Q: How does a small protein hold on to a long, largely hydrophobic helix with charged residues nearby? That is the problem posed by this target, a peptidase C14 caspase domain-containing protein from Prevotellaceae.

The target sequence is: MQLPLRPVIYLLPYPLRFPSGHVRMIRSLTPTSILKPMKKIHLLLLVMALAISTATYARDIYVVSVGIAKYKHIKPLRKTENDAATMAKLYKTHTRHVTTLTGSDATHDRVLATLKEVFGKAGKDDIVVFFFSGHGSKGGLCAYDTHNEQTLISYGEIKAVLRQCDANNKQLFIDACFSGGLRGGGKSSSASQTFGNSQGVMLFLSSRSSETSRENPYGPNGYFTQYLEKGMKGAADTDRNRIVEAKEIFTYVAQKVAQATHDKQHPVMWGKFSDTMHILNWNPKRK

The starting design, an 89-residue minibinder, is: MSLRQKIYAILGELMKELEKELKKFIAQLERELPGSNLLKMMKQFLKEAQVLIEKLKNAKDIDEKEKVGMEIAPFIAKYYKKTGEAMAQ

The predicted pose of the binder on its target:
């Protein structure tokens, strides 16, 4: 494949284009004493553009997206695999490091092993993201093969994987139904007990533990996933800097989900992180 | 220090060098081309550069540095175009 004739420096989100071709040259009588410093300034700008382009390529995002509709032991859901696909498609516009597990592939052991493997590739400046859509319980997430509290993907097990990860920016987005599908008092700690003081970890849950996560009957996703995607595409970026930040995504999604569900569902966020924690950048030309 | 953090440190040094060259050139233009459109443009350029230098200095982690980098990119594009046009005149 042949590339364009004009040089383009790729700078997120702004490609730089340099003039070339058949401009009619009307030579000015600009003295050499003026041209020299202007050329030096021009060169500094070019070198700075190269530096920013290089910094852009140095940071990666590693994503595991899990969605389970048909379960081995518990009642099915409908839109959860599409939720995982929607989020995977979004992240694929930013990184090639997107892994998706759905259906019978999303067992307890397979999800934890995949998190460990994928997140183990991340460096300190990289971002790791776990998205989950499916059934949940107070102490964790229902895998394909979950049949009791002992077979949950517990929040403690997820935290243990994250503690071994080098990334300083760790994001968990959980679109889970908490309708109480499992019996028994497991010993697993709640999301707030596990992640409430976790440094550099942001856990965004679709609802309070006393609520259910609702599906939009007219769209392909649950309400949380719908507004999470819209927010990350730029709707949540209130300071218009092309970066969606943790405070912005929380504020947008929480408001929109509560409105759409007539105050029956209230997303919550746990962890210790800066309000300005980078969630995702966005480009208005690539809606 | 990560590779990305090193690159942003280099960007900071390049921005400071740009500030020095702009101040020097502005002083020259004040002597040689007072009231010129070029002088007016270079003063605005310096003003915008100084804001970004301070923002980058105050960025305490890689997320904040990237946020400032997103502001620096269009600034570079804007003034690369303007200086190129000015040299062609």
């Amino acid at each position: 494949m042949q590339l364009p004739l004009r040089p383009v420096i790729y700078l997120l989100p702004y490609p730089l284009r340099f003039p070339s071709g058949h401009v009619r040259m009307i030579r000015s009588l600009t003295p050499t004493s003026i041209l020299k410093p202007m050329k030096k300034i021009h060169l500094l700008l070019l070198v700075m553009a190269l530096a920013i382009s290089t910094a852009t390529y140095a940071r990666d995002i590693y994503v595991v997206s899990v969605g389970i509709a048909k379960y081995k032991h518990i009642k099915p859901l409908r839109k959860t695999e599409n939720d995982a696909a929607t989020m995977a498609k979004l992240y694929k516009t930013h990184t090639r490091h997107v892994t998706t597990l759905t259906g019978s592939d999303a067992t307890h052991d397979r999800v934890l092993a995949t998190l460990k493997e994928v997140f183990g590739k991340a460096g300190k400046d990289d971002i790791v993201v776990f998205f989950f859509s499916g059934h949940g319980s107070k102490g964790g997430l229902c895998a394909y093969d979950t049949h009791n509290e002992q077979t949950l993907i517990s929040y403690g097990e997820i935290k243990a994987v994250l503690r071994q990860c080098d990334a300083n920016n760790k994001q968990l987005f959980i679109d889970a139904c908490f309708s109480g599908g499992l019996r028994g008092g497991g010993k697993s700690s709640s999301a707030s007990q596990t992640f409430g003081n976790s440094q550099g970890v942001m856990l965004f849950l679709s609802s309070r533990s006393s609520e259910t996560s609702r599906e939009n009957p007219y769209g392909p996703n649950g309400y949380f996933t719908q507004y999470l995607e819209k927010g990350m595409k730029g709707a949540a970026d209130t300071d218009r800097n092309r970066i969606v930040e943790a405070k912005e995504i929380f504020t947008y999604v929480a408001q929109k989900v509560a409105q759409a569900t007539h105050d029956k569902q209230h997303p919550v966020m746990w962890g210790k992180f800066s309000d300005t924690m980078h969630i995702l950048n966005w480009n208005p030309k690539r809606k | 220090m990560s590779l990305r953090q090193k690159i942003y440190a280099i960007l900071g040094e390049l921005m400071k060098e740009l500030e020095k060259e702009l101040k020097k050139f502005i002083a020259q233009l004040e002597r040689e081309l007072p009231g010129s459109n070029l002088l007016k443009m270079m003063k605005q350029f310096l003003k915008e550069a100084q804001v970004l230098i301070e923002k980058l200095k105050n960025a305490k982690d890689i997320d904040e540095k990237e946020k400032v980098g997103m502001e620096i990119a269009p600034f570079i594009a804007k003034y690369y175009k303007k200086t190129g046009e000015a040299m062609a005149q």

A: Its three helices lay mostly nonpolar side chains along that helix, with polar contacts at the edges. All structures here, and all verdicts of stronger, weaker or unchanged binding, are computed rather than measured. Each variant is made from the template, the best design so far, and compared with it.

Q: What does the mutation E17D do?

A: Glu17, in the binder's first helix, rests against target Leu44. Predicted binding is about the same, so the template stays. The shorter Asp17 hardly reaches the leucine, which suggests that this contact contributes little.

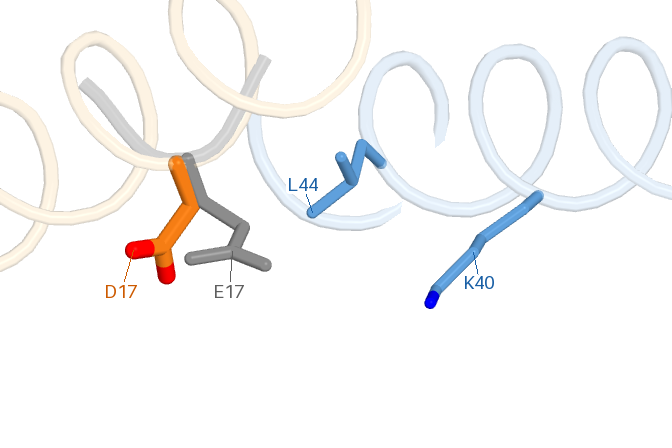
E17D is shown near target Lys40 and Leu44, with the old side chain gray, the new one orange and target residues blue. Here and below, any dashes link polar atoms that lie close in one sampled model; only those that persist from model to model count as bonds in the text.

Q: And L22F, further along that helix?

A: Binder Leu22 touches target Ile41. The calculation has no real preference. Phe22 keeps that contact, while binder Gln5, Leu18 and Tyr79 gain contacts and binder Leu38 and Phe45 lose theirs. The gains and losses may cancel.

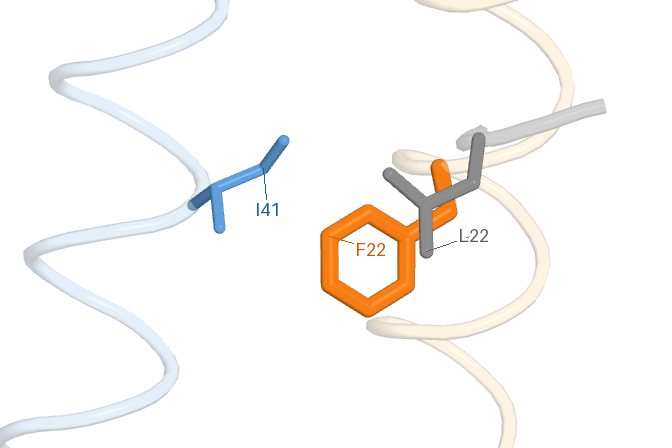
L22F is shown beside target Ile41.

Q: What about K67R?

A: Lys67, in the binder's third helix, forms salt bridges with target Asp239 and Glu245. The variant comes out level with the template. Arg67 keeps the bridge to Glu245 and trades the other for contact with target Thr276, so either positive side chain seems acceptable.

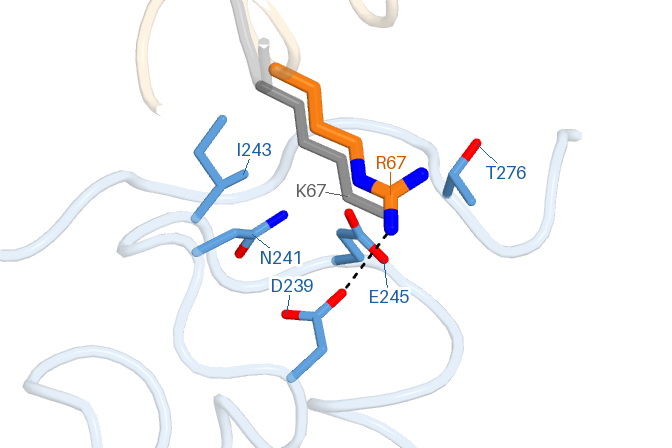
K67R appears among target Asp239, Glu245 and Thr276.

Q: How does L18F fare?

A: Leu18, in the binder's first helix, lies against target Leu44 and Met48. Predicted binding hardly moves. The ring meets target Ile41 and Leu45 instead, as does binder Tyr79, while binder Leu22 and Phe45 lose touch with Ile41. Added bulk apparently redistributes the packing without improving it.

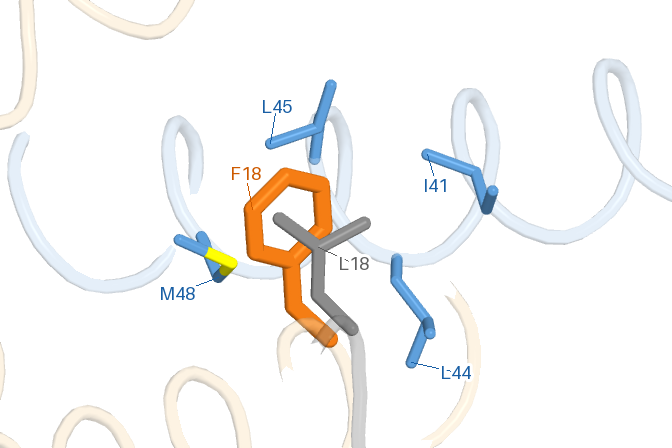
L18F is drawn with target Ile41, Leu44, Leu45 and Met48.

Q: What happens with A77S?

A: Ala77, in the binder's third helix, only grazes target Leu16. The mutation is neither favored nor disfavored by the calculation. Ser77 makes no lasting target contact, so its hydroxyl probably has nothing to add.

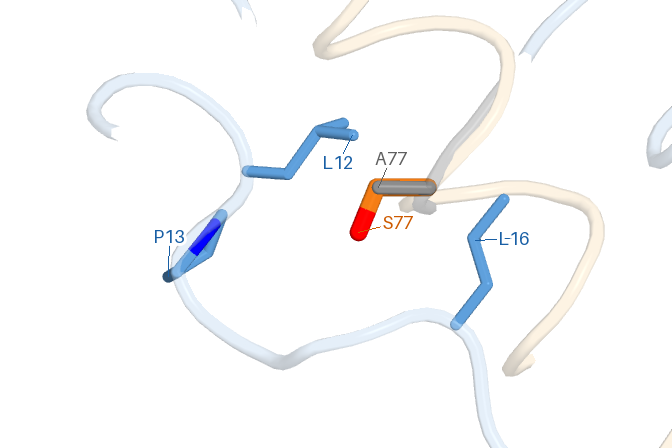
A77S is shown near target Leu12, Pro13 and Leu16.

Q: And Q5R, early in the first helix?

A: Binder Gln5 has only a glancing contact with target Asp125. Predicted binding is essentially unchanged, although Arg5 forms a salt bridge with that aspartate. The cost of taking both charges partly out of water may offset their attraction.

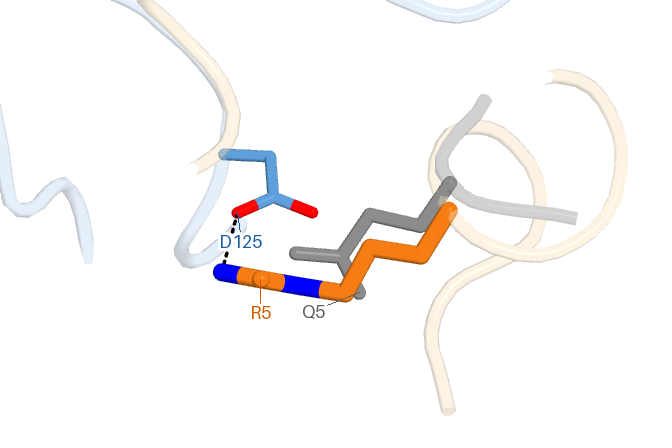
Q5R appears beside target Asp125.

Q: What does A88Y do?

A: Ala88, at the end of the binder's third helix, brushes target Ile26 and Ser28. The calculation rates variant and template alike. Tyr88 reaches target Pro19, while binder Arg4 loses its hydrogen bond to the backbone of target Ala55. A contact this peripheral may be worth little.

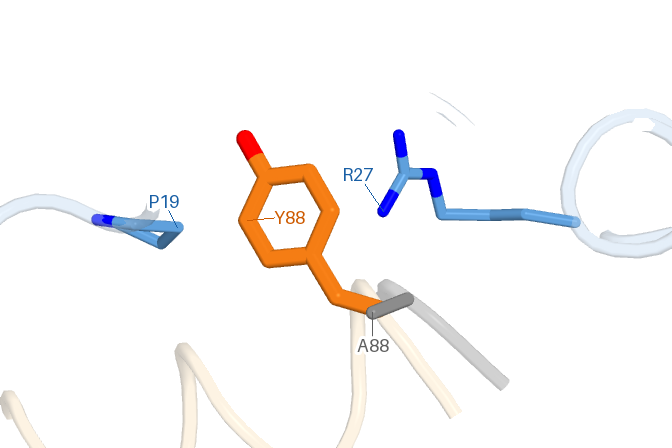
A88Y is drawn with target Pro19 and Arg27.

Q: How about E66W?

A: Glu66, in the binder's third helix, forms a salt bridge with target Arg59 and both touches and hydrogen-bonds to target His278. Predicted binding holds steady. Trp66 lies against target His278 and Asn281, and the backbone of binder Ala86 gains a hydrogen bond to target Thr30. These contacts may compensate for the lost polar ones.

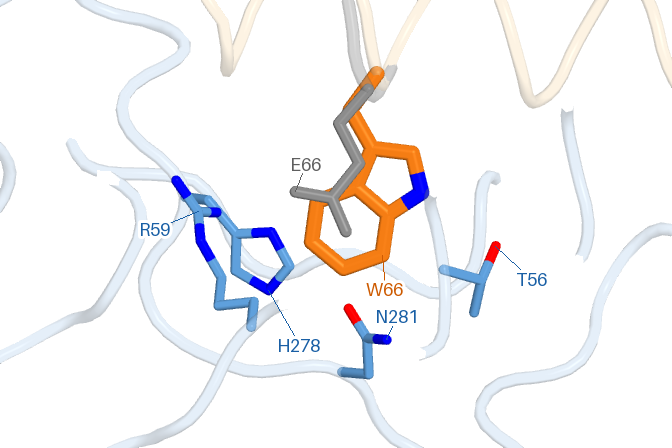
E66W is shown with target Arg59, His278 and Asn281.

Q: And I76M, in the same helix?

A: Binder Ile76 nestles against target Leu45, Met48 and Ala49. Neither version is clearly favored. Met76 keeps those partners and extends to target Ile52, suggesting that either hydrophobic side chain covers this patch adequately.

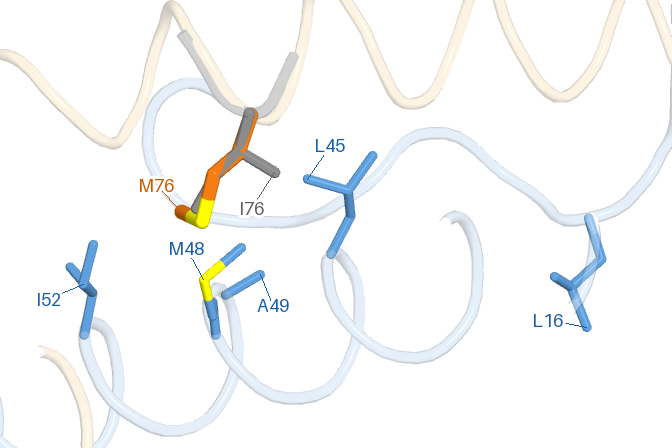
I76M appears among target Leu45, Met48, Ala49 and Ile52.

Q: What comes of T83S?

A: Thr83, in the binder's third helix, hydrogen-bonds to target His42. Predicted binding is preserved. Ser83 makes the same bond, so threonine's methyl group looks dispensable.

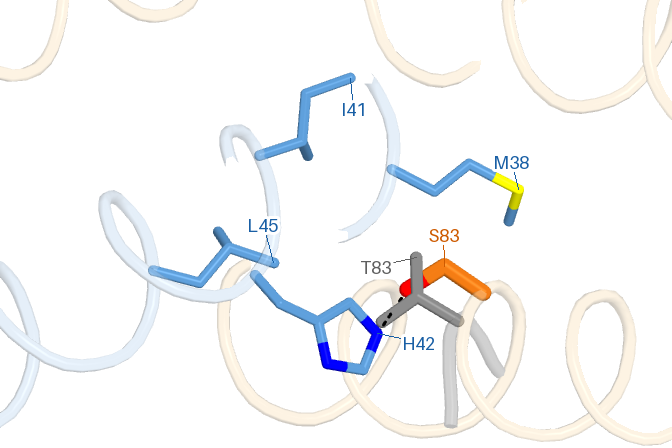
T83S is drawn with target Met38, Ile41, His42 and Leu45.

Q: What about L14R?

A: Leu14, in the binder's first helix, contacts target Val47 and Met48. The calculation finds little difference. Arg14 touches the same pair, probably using the hydrocarbon part of its side chain while the charged tip stays in water. The backbone of binder Ala86 also gains a hydrogen bond to target Thr30.

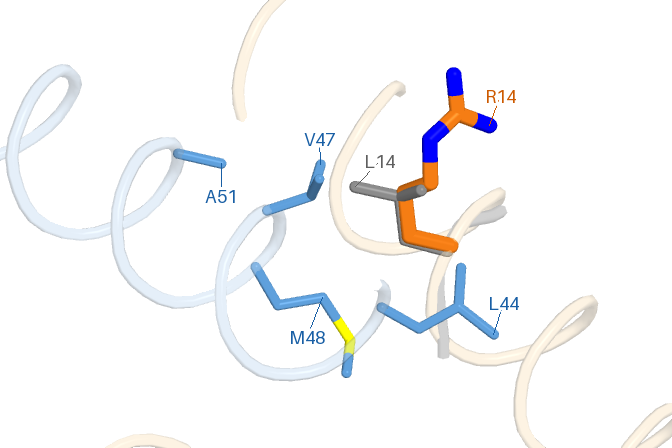
L14R is shown near target Val47 and Met48.

Q: And A88K?

A: The template is still the starting design, whose Ala88 skims target Ile26 and Ser28. Predicted binding stays much as it is. Lys88 finds no steady partner. Together with the tyrosine variant, this suggests that the position has little influence.

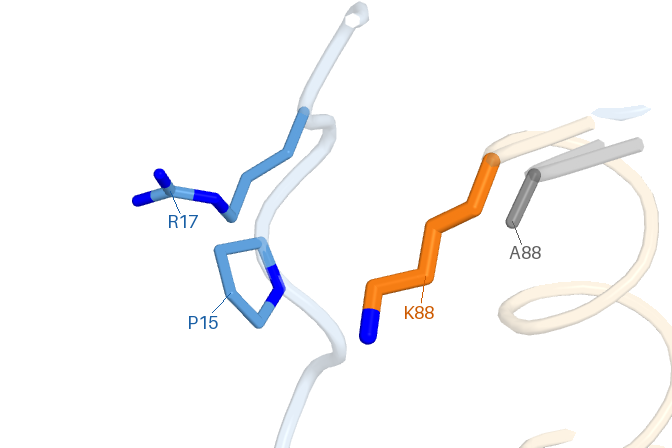
A88K appears with target Pro15 and Arg17.

Q: What does P74D do?

A: Pro74, within the binder's third helix, sits against target Tyr14. This mutation is favored by the calculation, and the variant becomes the template. Asp74 gives up the tyrosine contact and forms a salt bridge with target Arg242, while binder Tyr80 now hydrogen-bonds to target His42 through its backbone instead of its side chain. The new charge pair is a likely reason for the gain. Removing proline, which lacks the backbone hydrogen that helices use for bonding, may also help, and this variant cannot separate the two effects.

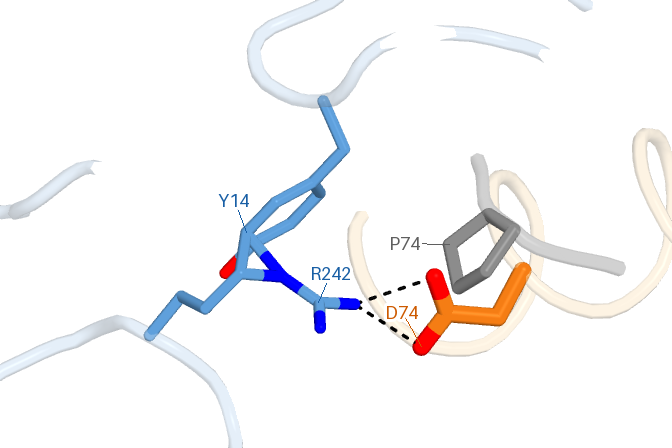
P74D is drawn with target Tyr14 and Arg242.

Q: With Asp74 in the binder, how does R4A fare?

A: Arg4, in the binder's first helix, hydrogen-bonds to the backbone of target Ala55 and touches target Ala58, Arg59 and Asp125, its charge lying near that of Arg59. Predicted binding is much stronger with alanine, so the template now carries both P74D and R4A.

Ala4 itself only grazes target Ala55 and Ala58. Elsewhere, binder Ser2 settles against target Asp125, binder Leu18 against target Met48 and binder Ile62 against target Arg59, though binder Glu66 loses its hydrogen bond to target His278. The likely explanation is that removing a bulky positive group beside Arg59 relieves repulsion and lets its neighbors fit better, outweighing the lost contacts.

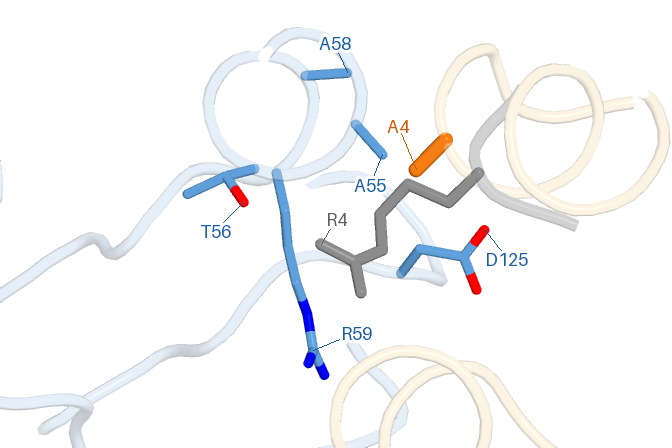
R4A is shown with target Ala55, Ala58, Arg59 and Asp125.

Q: What happens with F45M?

A: Phe45, in the binder's second helix, meets target Ile41 and Leu45. The calculation puts this variant on a par with the template, which is kept. Met45 holds both contacts, although binder Leu18 loses touch with target Met48. An aromatic ring seems unnecessary here.

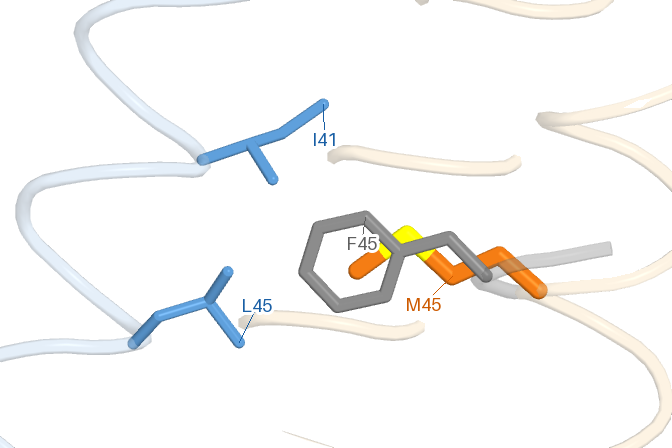
F45M appears beside target Ile41 and Leu45.

Q: And M42V, also in the second helix?

A: In the template, binder Met42 scarcely reaches target Ile41. There is no appreciable change in predicted binding. Val42 has no stable target contact, and binder Glu32 gains a hydrogen bond to target Ser33. The methionine probably has little contact to lose.

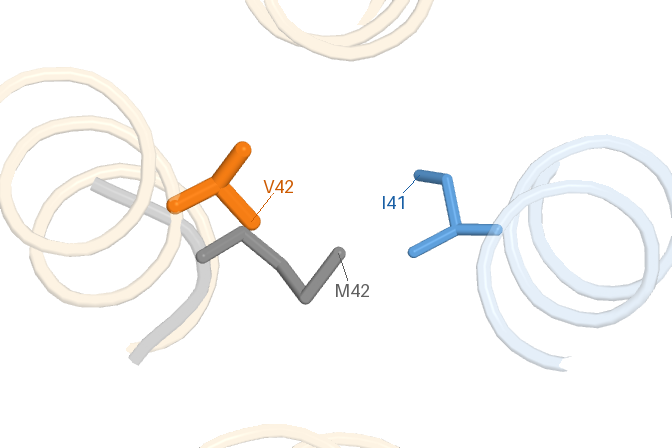
M42V is drawn near target Ile41.

Q: Which design is best overall?

A: The one carrying R4A and P74D. Its predicted binding is far stronger than that of the starting design, and its interface is modelled with confidence.

Its sequence is: MSLAQKIYAILGELMKELEKELKKFIAQLERELPGSNLLKMMKQFLKEAQVLIEKLKNAKDIDEKEKVGMEIADFIAKYYKKTGEAMAQ

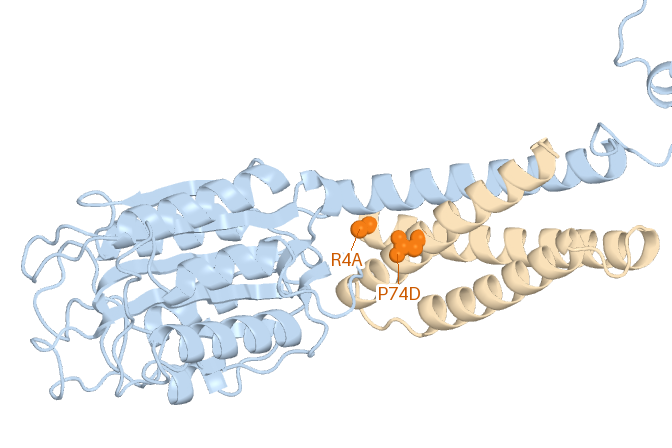
The whole final complex shows the target in pale blue and the binder in pale orange, with the R4A and P74D side chains as orange spheres.

Q: What, then, does this target want from a binder?

A: The predictions favor a long nonpolar face against the target helix from Ile34 to Ala58. The binder supplies it mainly through Ile7, Leu11, Leu14, Leu18, Leu22, Phe25, Phe45, Ile76, Tyr80 and Met87. Several of these are never varied, so their importance is inferred from contacts. Where tested, the face is tolerant: methionine serves at binder positions 45 and 76, and even arginine at 14, while rings at 18 or 22 bring no clear gain. At binder position 83, either small hydroxyl side chain can bond to target His42.

Around that face, the predictions favor a small, uncharged side chain at binder position 4 and aspartate in place of proline at 74, opposite target Arg242. In the best model, binder Asp63 and Glu66 pair with target Arg59 and binder Lys67 with target Glu245, though tryptophan at 66 is tolerated in the starting design. The main thing to avoid appears to be a bulky positive residue beside target Arg59. An added contact, even a salt bridge such as that of binder Arg5, does not by itself mean stronger predicted binding.